A minibinder against a Sorangium CYTH domain-containing protein

The site on this CYTH domain-containing protein from Sorangium posed a problem of mixed chemistry. Its strands displayed hydrophobic side chains bordered by charged and polar groups, so a binder had to cover a greasy surface while leaving those groups with water or a suitable partner. All structures and outcomes described here were computed from a model and remain unverified by measurement.

Target sequence: MDIRESIEVRWFLPADDARAARLVSWFSRAFSEAPRHDRYRRLRRADLGIKKRGGRPKGLEVKFRVCTFGSIHLSPTVLGELERWTKLTVSSTDDDDSGWTTLTKERRVRVFGLVGGRAVEVMDGAHPGAGCAVELTRVAVAEGEGAAAPAAWSLGLEAFGPPAILLEALYAVGRAVFVEVPDLGLTSIESKGYPAWLAERLAER

Starting binder, 82 residues: MRDYERIIERIFRIMKNMSTDDKADIIGYLRRSEDAESFREALERFKGIDDADLLEAVALSYAYLMDIKEEDPELYERLVRR

Predicted structure:
């Protein structure tokens, strides 16, 4: 069983949101993953997610929110809800259960390390031992879960590495990103994790 | 409450072939996991157990127990006092 800590901030935007074009442009040189299908356990909790990864390596992941830090500014126009998460992963064989919802994800990722406290992008798909990933994902809940489930954009920053550097990494990378993409107007109302976002979508049934 | 009882039964079935130390750790988890920090501490005791069915069942029991804590605190207190 693998255990990792992270500090994260994430926003969800409607599929037709005008801000998405600027974000897509900023990710134009990003590593783009093939579409994948993650299965989420239907829990309706904001602080806990259980998923089976559709990409490699396959496995069961349990992710739970340890605490919240409240709202933070990453720029004059970007306000988000900062959260600490613990992620546990084990290898899993397929385990079919009717309690799961499929999310289709098309991810774009840019990864940054820290050099002298500054965000420095890692270009060749290498993953540094410490830093922050910036992710833009087009996400949709699979049809057949009741009402139609329109796609959304998920913009996330996830700091990784030793616990002591997580806050520094998130702030350094977040400020660098939002200097390059100014005046987005991201708000705390839009800021939540995948468990909270999915819980809201499932409540509409 | 029915979902919680069903998950507890599932955990006991998985525990059937586990060591006494592992059973004690899981039982301790179920009784002491009153918040995310306690849950993290309990799961660290399971890190040597690479069983996806157990991890899922333990996580579901936590989710359902926290739902009970929020919706019926008196019932929650009776469940964790053992």

In the starting model, binder helix 3 laid Ala36, Phe39, Arg40 and Leu43 across the target's Phe64, Val66, Thr86 and Leu88. Helix 4 set Leu55, Ala59 and Leu60 against the neighbouring surface, while its acidic residues paired with the target's Arg41 and Arg45. Between these helices, binder Asp50 hydrogen-bonded to the backbone of target Met1. Each step altered the working design, meaning the best sequence up to that point.

Step 1. A36P and F46L together outperformed the starting design in silico. In helix 3, proline lay against the target's Phe64 and Val66 as alanine had, and Leu46, like the phenylalanine before it, only grazed target Met1. Binder Glu70 also came near the similarly charged target Asp47. Proline restricts the backbone and may have steadied the helix, but the contacts offered no clear explanation, and neither change could be credited alone. Both entered the working design.

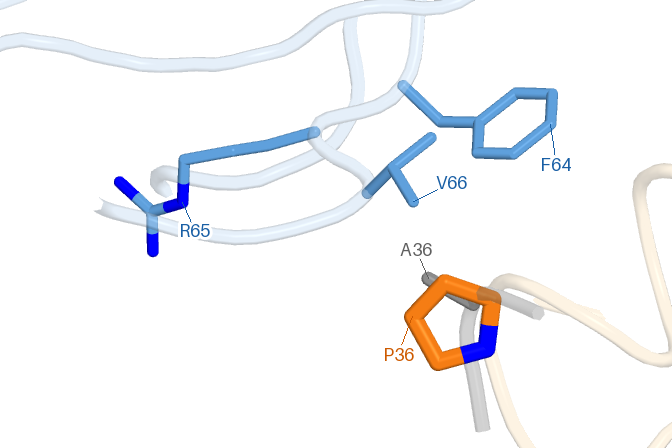
A36P beside target Phe64, Arg65 and Val66, with the old side chain in gray, the new one in orange and target residues in blue. Only one of the repeated predictions is pictured each time, with dashes for its possible hydrogen bonds; the text follows the consensus of the predictions, so the two can differ.

Step 2. Y64R with M66E was predicted to weaken binding greatly. These helix 4 positions had been peripheral, with Tyr64 brushing target Arg41 and Met66 brushing target Arg45. The variant could not be placed reliably on the target, so its contacts were unknown. An arginine near Arg41 may have been repelled, or the two new charges may have disturbed the binder's own packing. The pair was discarded.

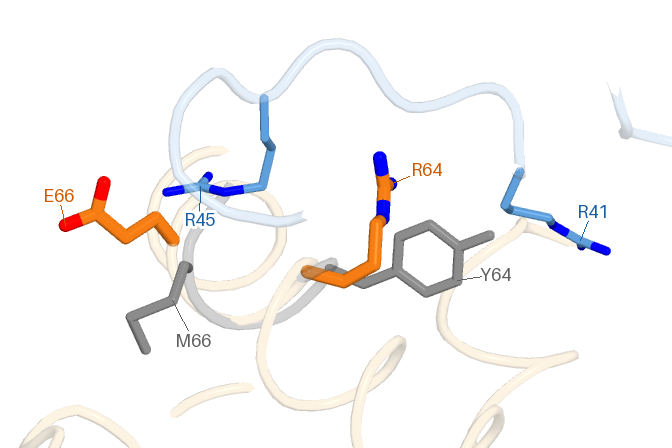
Y64R and M66E near target Arg41 and Arg45, with the variant superimposed on the earlier design's pose.

Step 3. With A59M, predicted affinity fell sharply. Ala59 in helix 4 had fitted against the target's Ile50 and Val62, whereas methionine kept only Val62. Elsewhere, binder Glu44 lost its contact with target Ile3, and binder Arg10 approached target Arg41, another positive charge. A methyl group probably filled the available space, so a longer side chain could have propped the helix away from the strands. Alanine stayed.

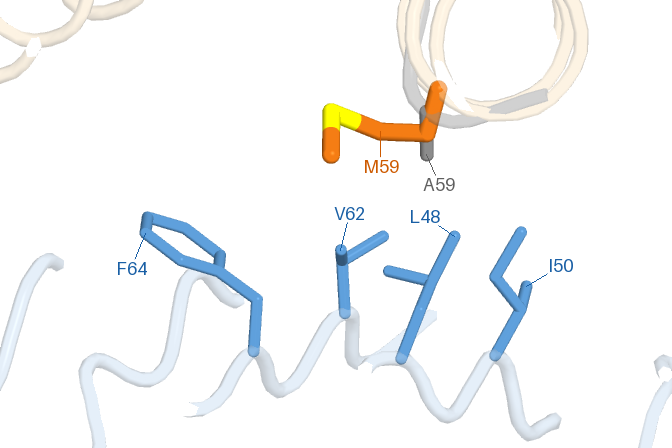
A59M among target Leu48, Ile50, Val62 and Phe64.

Step 4. M66Q was predicted to strengthen binding. Methionine had hardly reached target Arg45, but glutamine rested against it. A neutral, polar amide plausibly suited this charged border better than a greasy side chain. Farther away, binder Leu46 and Ile49 engaged target Met1, through packing and a backbone hydrogen bond respectively, and binder Asp50 bonded to the backbone of target Ser91. The binder's Arg40 and Glu44 lost some packing, so the gain may have reflected a broader resettling. Gln66 was carried forward.

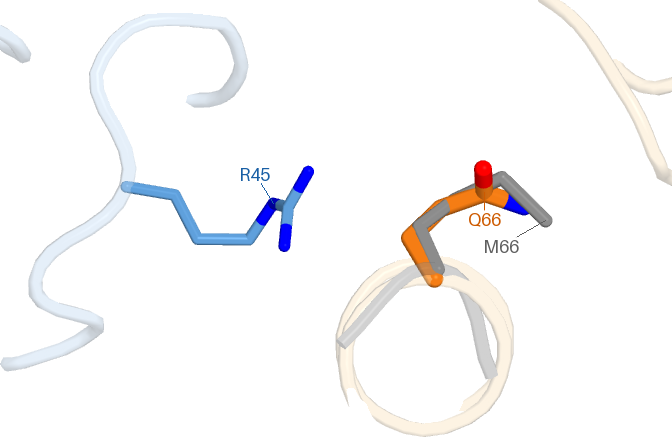
M66Q next to target Arg45.

Step 5. The combination of G48N and D67N underperformed by a wide margin in silico. In helix 4, the salt bridge from Asp67 to target Arg45 became a hydrogen bond from a neutral amide. In the binder's loop, Gly48 had skimmed target Met1, while asparagine found no consistent partner and nearby bonds to the target's Met1 and Ser91 disappeared. Losing either the charge or glycine's backbone freedom could have been responsible. Neither change was kept.

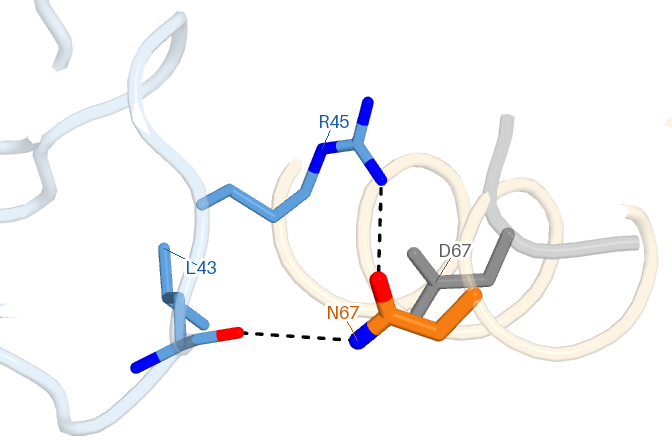
D67N beside target Leu43 and Arg45.

Step 6. A52T was predicted to be harmful. Ala52, early in helix 4, had nestled against the target's Leu60 and Ser92, bonding to the latter through its backbone. Threonine added contact with target Val90 but lost that hydrogen bond, and binder Asp50 gave up contacts with Val90 and Ser91. The branched side chain seemed to crowd a closely fitted corner, and alanine was retained.

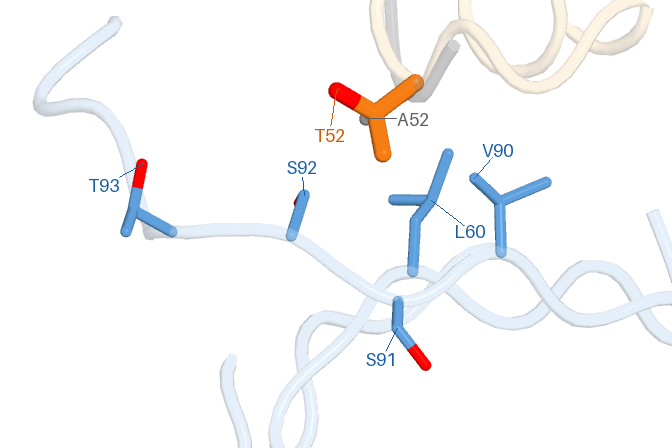
A52T with target Leu60, Val90, Ser91, Ser92 and Thr93.

Step 7. D51N lowered predicted affinity. Asp51 in the binder's loop had made only glancing contact with the target's Val90 and Ser92, and asparagine just grazed Val90. Its neighbour Asp50, however, lost packing on Val90 and hydrogen bonds to target Ser91. Aspartate often stabilizes the start of a helix, so Asp51 may have helped by holding the local shape. It remained in place.

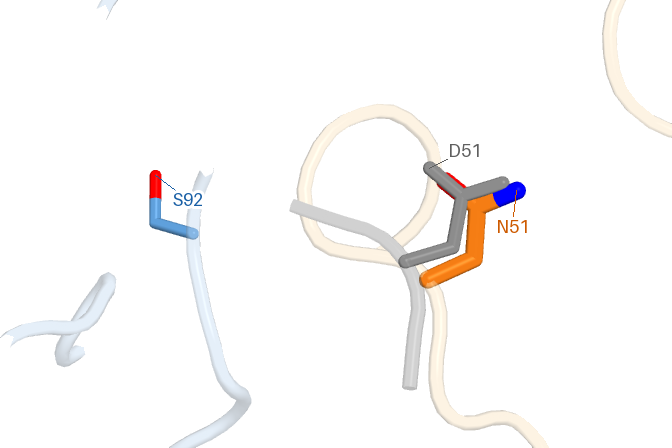
D51N near target Ser92.

Step 8. P36L was predicted to weaken binding severely. Leucine touched the same target residues as proline, Phe64 and Val66, so the local contacts did not explain the result. Elsewhere, binder Arg40 traded its salt bridge with target Glu5 for packing on Phe64, and the binder's Leu46 and Ile49 released target Met1. Extra bulk or a less constrained backbone may have repositioned helix 3. The working design kept proline.

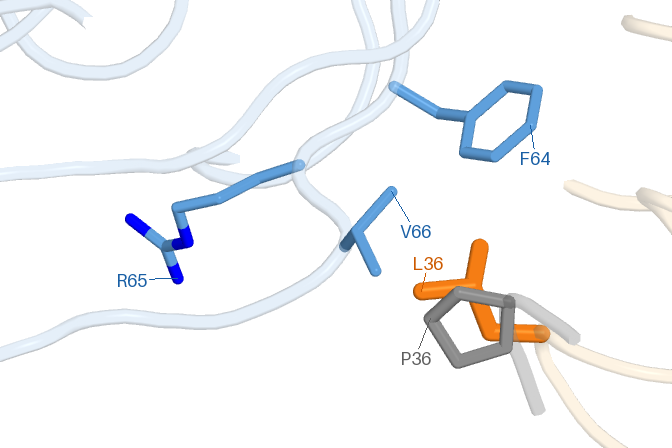
P36L against target Phe64, Arg65 and Val66.

Step 9. When I49L and D50V were made together, predicted affinity dropped steeply. In the binder's loop, Ile49 had bonded backbone to backbone with target Met1, while Asp50 had hydrogen-bonded to the target's Ser91 and Ser92. Leu49 held no lasting contact, and Val50, whose side chain cannot form hydrogen bonds, simply leaned on Met1. The whole binder shifted, suggesting that this loop had helped to locate it. Both changes were dropped.

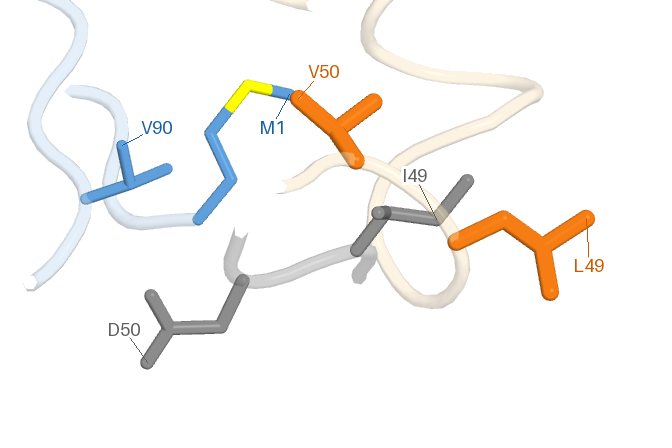
I49L and D50V near target Met1 and Val90, with the old binder superimposed on the new pose.

Step 10. L55V paired with D67E underperformed the working design in silico. From helix 4, Leu55 had reached the target's Met1, Leu60, Val62, Leu88 and Val90, but the shorter valine reached only Leu60 and Val90. Glu67 preserved aspartate's charge yet lost the salt bridge to target Arg45. Either loss could have mattered, and both suggested that length counted even when chemical class was conserved. Neither change was adopted.

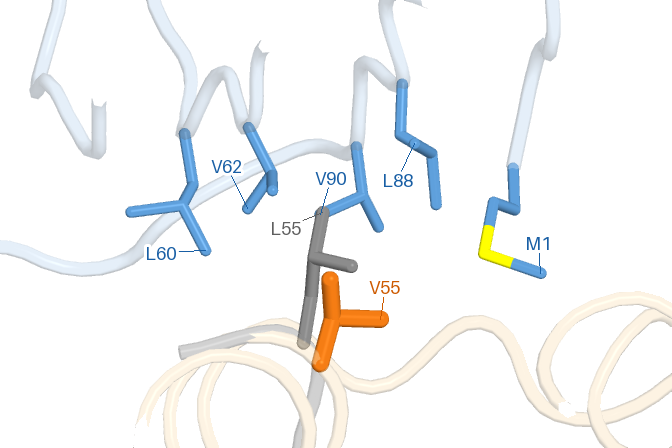
L55V among target Met1, Leu60, Val62, Leu88 and Val90.

Step 11. L43M was predicted to be harmless, leaving the design about level. Leu43 in helix 3 had contacted the target's Phe64 and Leu88, and methionine kept Leu88 while exchanging Phe64 for Met1. Binder Arg40 picked up Phe64 as binder Leu46 let go of Met1. These trades apparently balanced, as might happen between flexible hydrophobic residues of similar size. With no clear gain, leucine stayed.

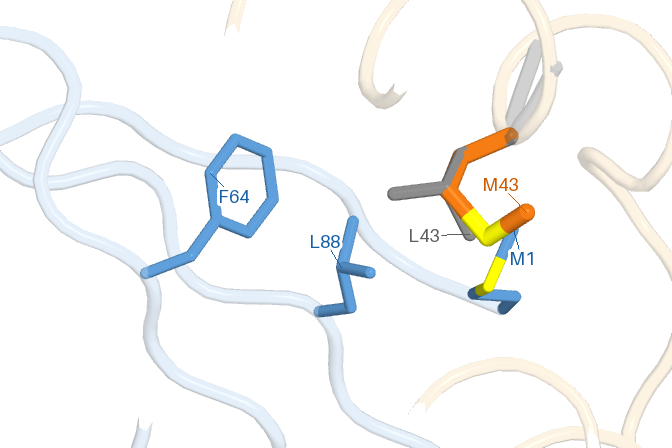
L43M with target Met1, Phe64 and Leu88.

Step 12. D50N weakened modelled binding. Asparagine still lay against target Val90, but it bonded to the backbone of target Met1 instead of to Ser91 and Ser92. The backbone hydrogen bonds from the binder's Ile49 and Ala52 to the target also vanished. Since the two side chains are nearly the same size, the likely difference was chemical: a carboxylate accepts hydrogen bonds at both oxygens, which suits a serine-bearing loop. Asp50 was retained.

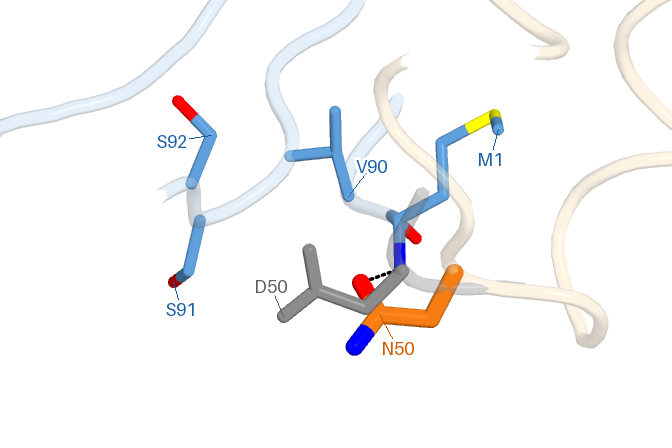
D50N beside target Met1, Val90, Ser91 and Ser92.

Step 13. F39M with L55W was predicted to be very harmful. Met39 in helix 3 preserved phenylalanine's contact with target Phe64. Trp55 kept the target's Met1 and Val90 but lost Leu60, Val62 and Leu88, and binder Glu56 came near another acid, target Asp97. The broad, rigid indole probably could not settle where leucine had, although a cost from F39M could not be excluded. The pair was set aside.

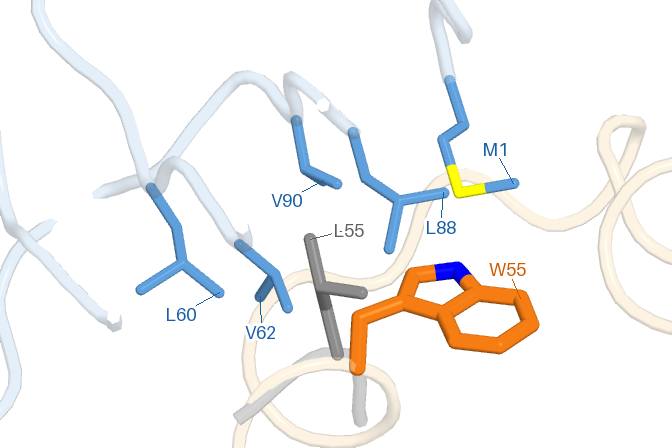
L55W among target Met1, Leu60, Val62, Leu88 and Val90.

Step 14. A63I and E70D together fell far short of the working design in silico. In helix 4, Ala63 had lightly touched the target's Leu43, Arg45 and Leu48, and Glu70 had formed a salt bridge with Arg45. No trustworthy arrangement emerged for the variant. Isoleucine may have been too bulky, or aspartate too short to reach the arginine, but both ideas remained conjecture. The working design was unchanged.

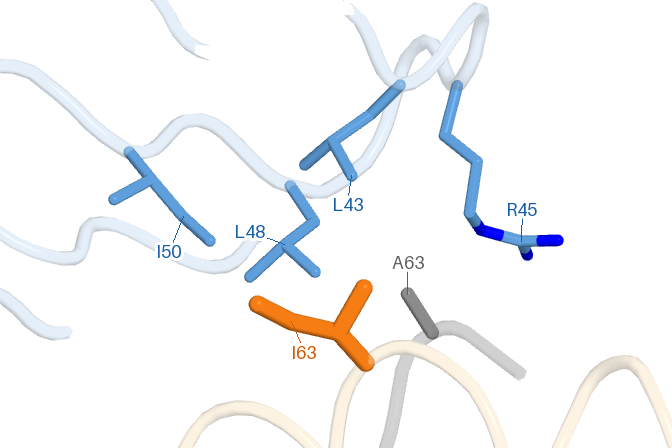
A63I near target Leu43, Arg45, Leu48 and Ile50, with the variant overlaid on the earlier design's pose.

Step 15. D51W brought a large fall in predicted affinity. Although Asp51 had only skirted the target's Val90 and Ser92, the tryptophan variant could not be positioned with any certainty. As with asparagine in step 7, removing the aspartate may have unsettled the binder's loop, with the large ring perhaps adding crowding. The change was rejected.

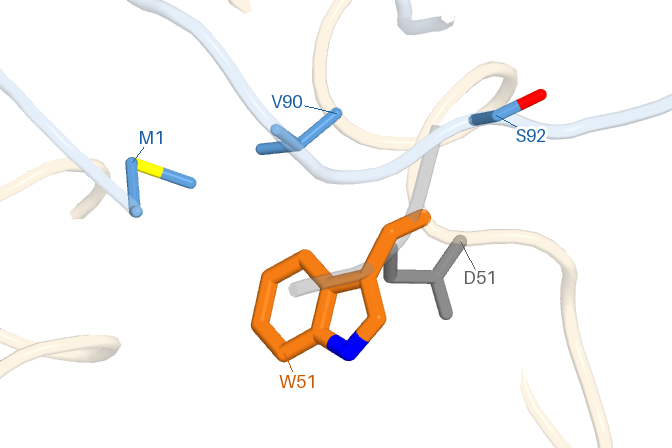
D51W near target Met1, Val90 and Ser92.

Step 16. E44I was predicted to weaken binding. Both glutamate and isoleucine at this helix 3 position scarcely met target Ile3, so the added hydrophobic surface found no new packing. Binder Arg40 approached target Arg84, and the binder's Leu46, Ile49 and Asp50 lost contacts with the target's Met1 and Val90. The cost seemed indirect, as the local contacts did not account for it. Glu44 stayed.

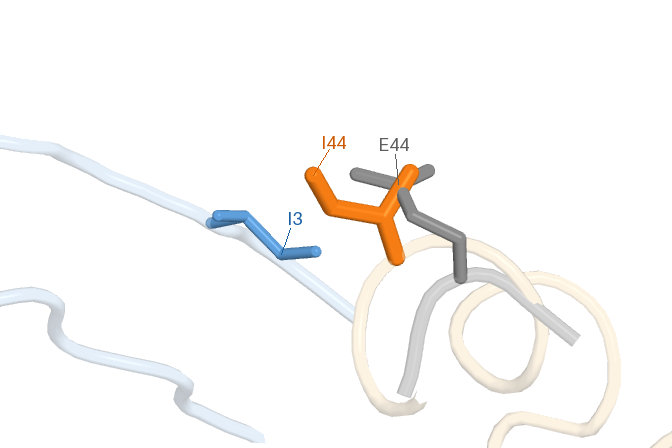
E44I beside target Ile3.

The best design overall was the one from step 4, carrying A36P, F46L and M66Q. It far outperformed the start in silico, and its interface was predicted with confidence.

Final sequence: MRDYERIIERIFRIMKNMSTDDKADIIGYLRRSEDPESFREALERLKGIDDADLLEAVALSYAYLQDIKEEDPELYERLVRR

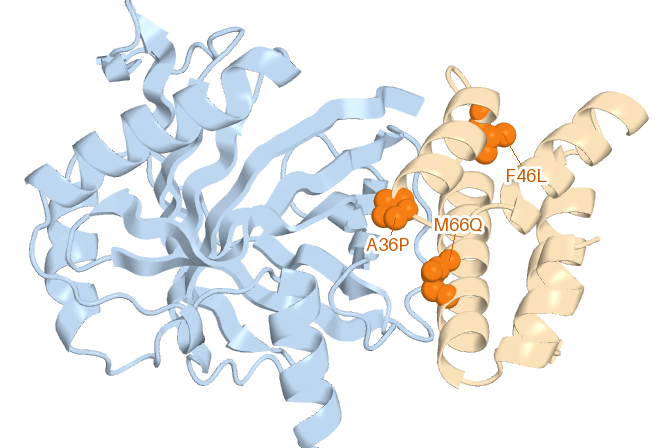
The whole final complex, with the target in pale blue, the binder in pale orange and the side chains changed by A36P, F46L and M66Q as orange spheres.

For this target, the predictions favored a closely fitted hydrophobic centre. Binder Leu55 spanned the target's Met1, Leu60, Val62, Leu88 and Val90, with small alanines preferred at binder positions 52 and 59. The binder's Pro36, Phe39 and Leu43 covered the area around target Phe64, with proline much preferred to leucine at 36 and methionine tolerated at 43.

Around that centre, they favored specific polar partners. Binder Asp50 bonded to the target's Ser91 and Ser92, apparently supported by Asp51, and binder Glu56 and Arg40 paired with target Arg41 and Glu5 respectively. Target Arg45 was best met by a neutral glutamine at binder position 66 alongside the acidic Asp67 and Glu70, though those acids were only ever altered in paired changes. The predictions argued against enlarging the close-fitting alanines, replacing either loop aspartate and, less certainly, resizing Leu55. They also cautioned against treating a residue as free to change merely because it made little contact with the target.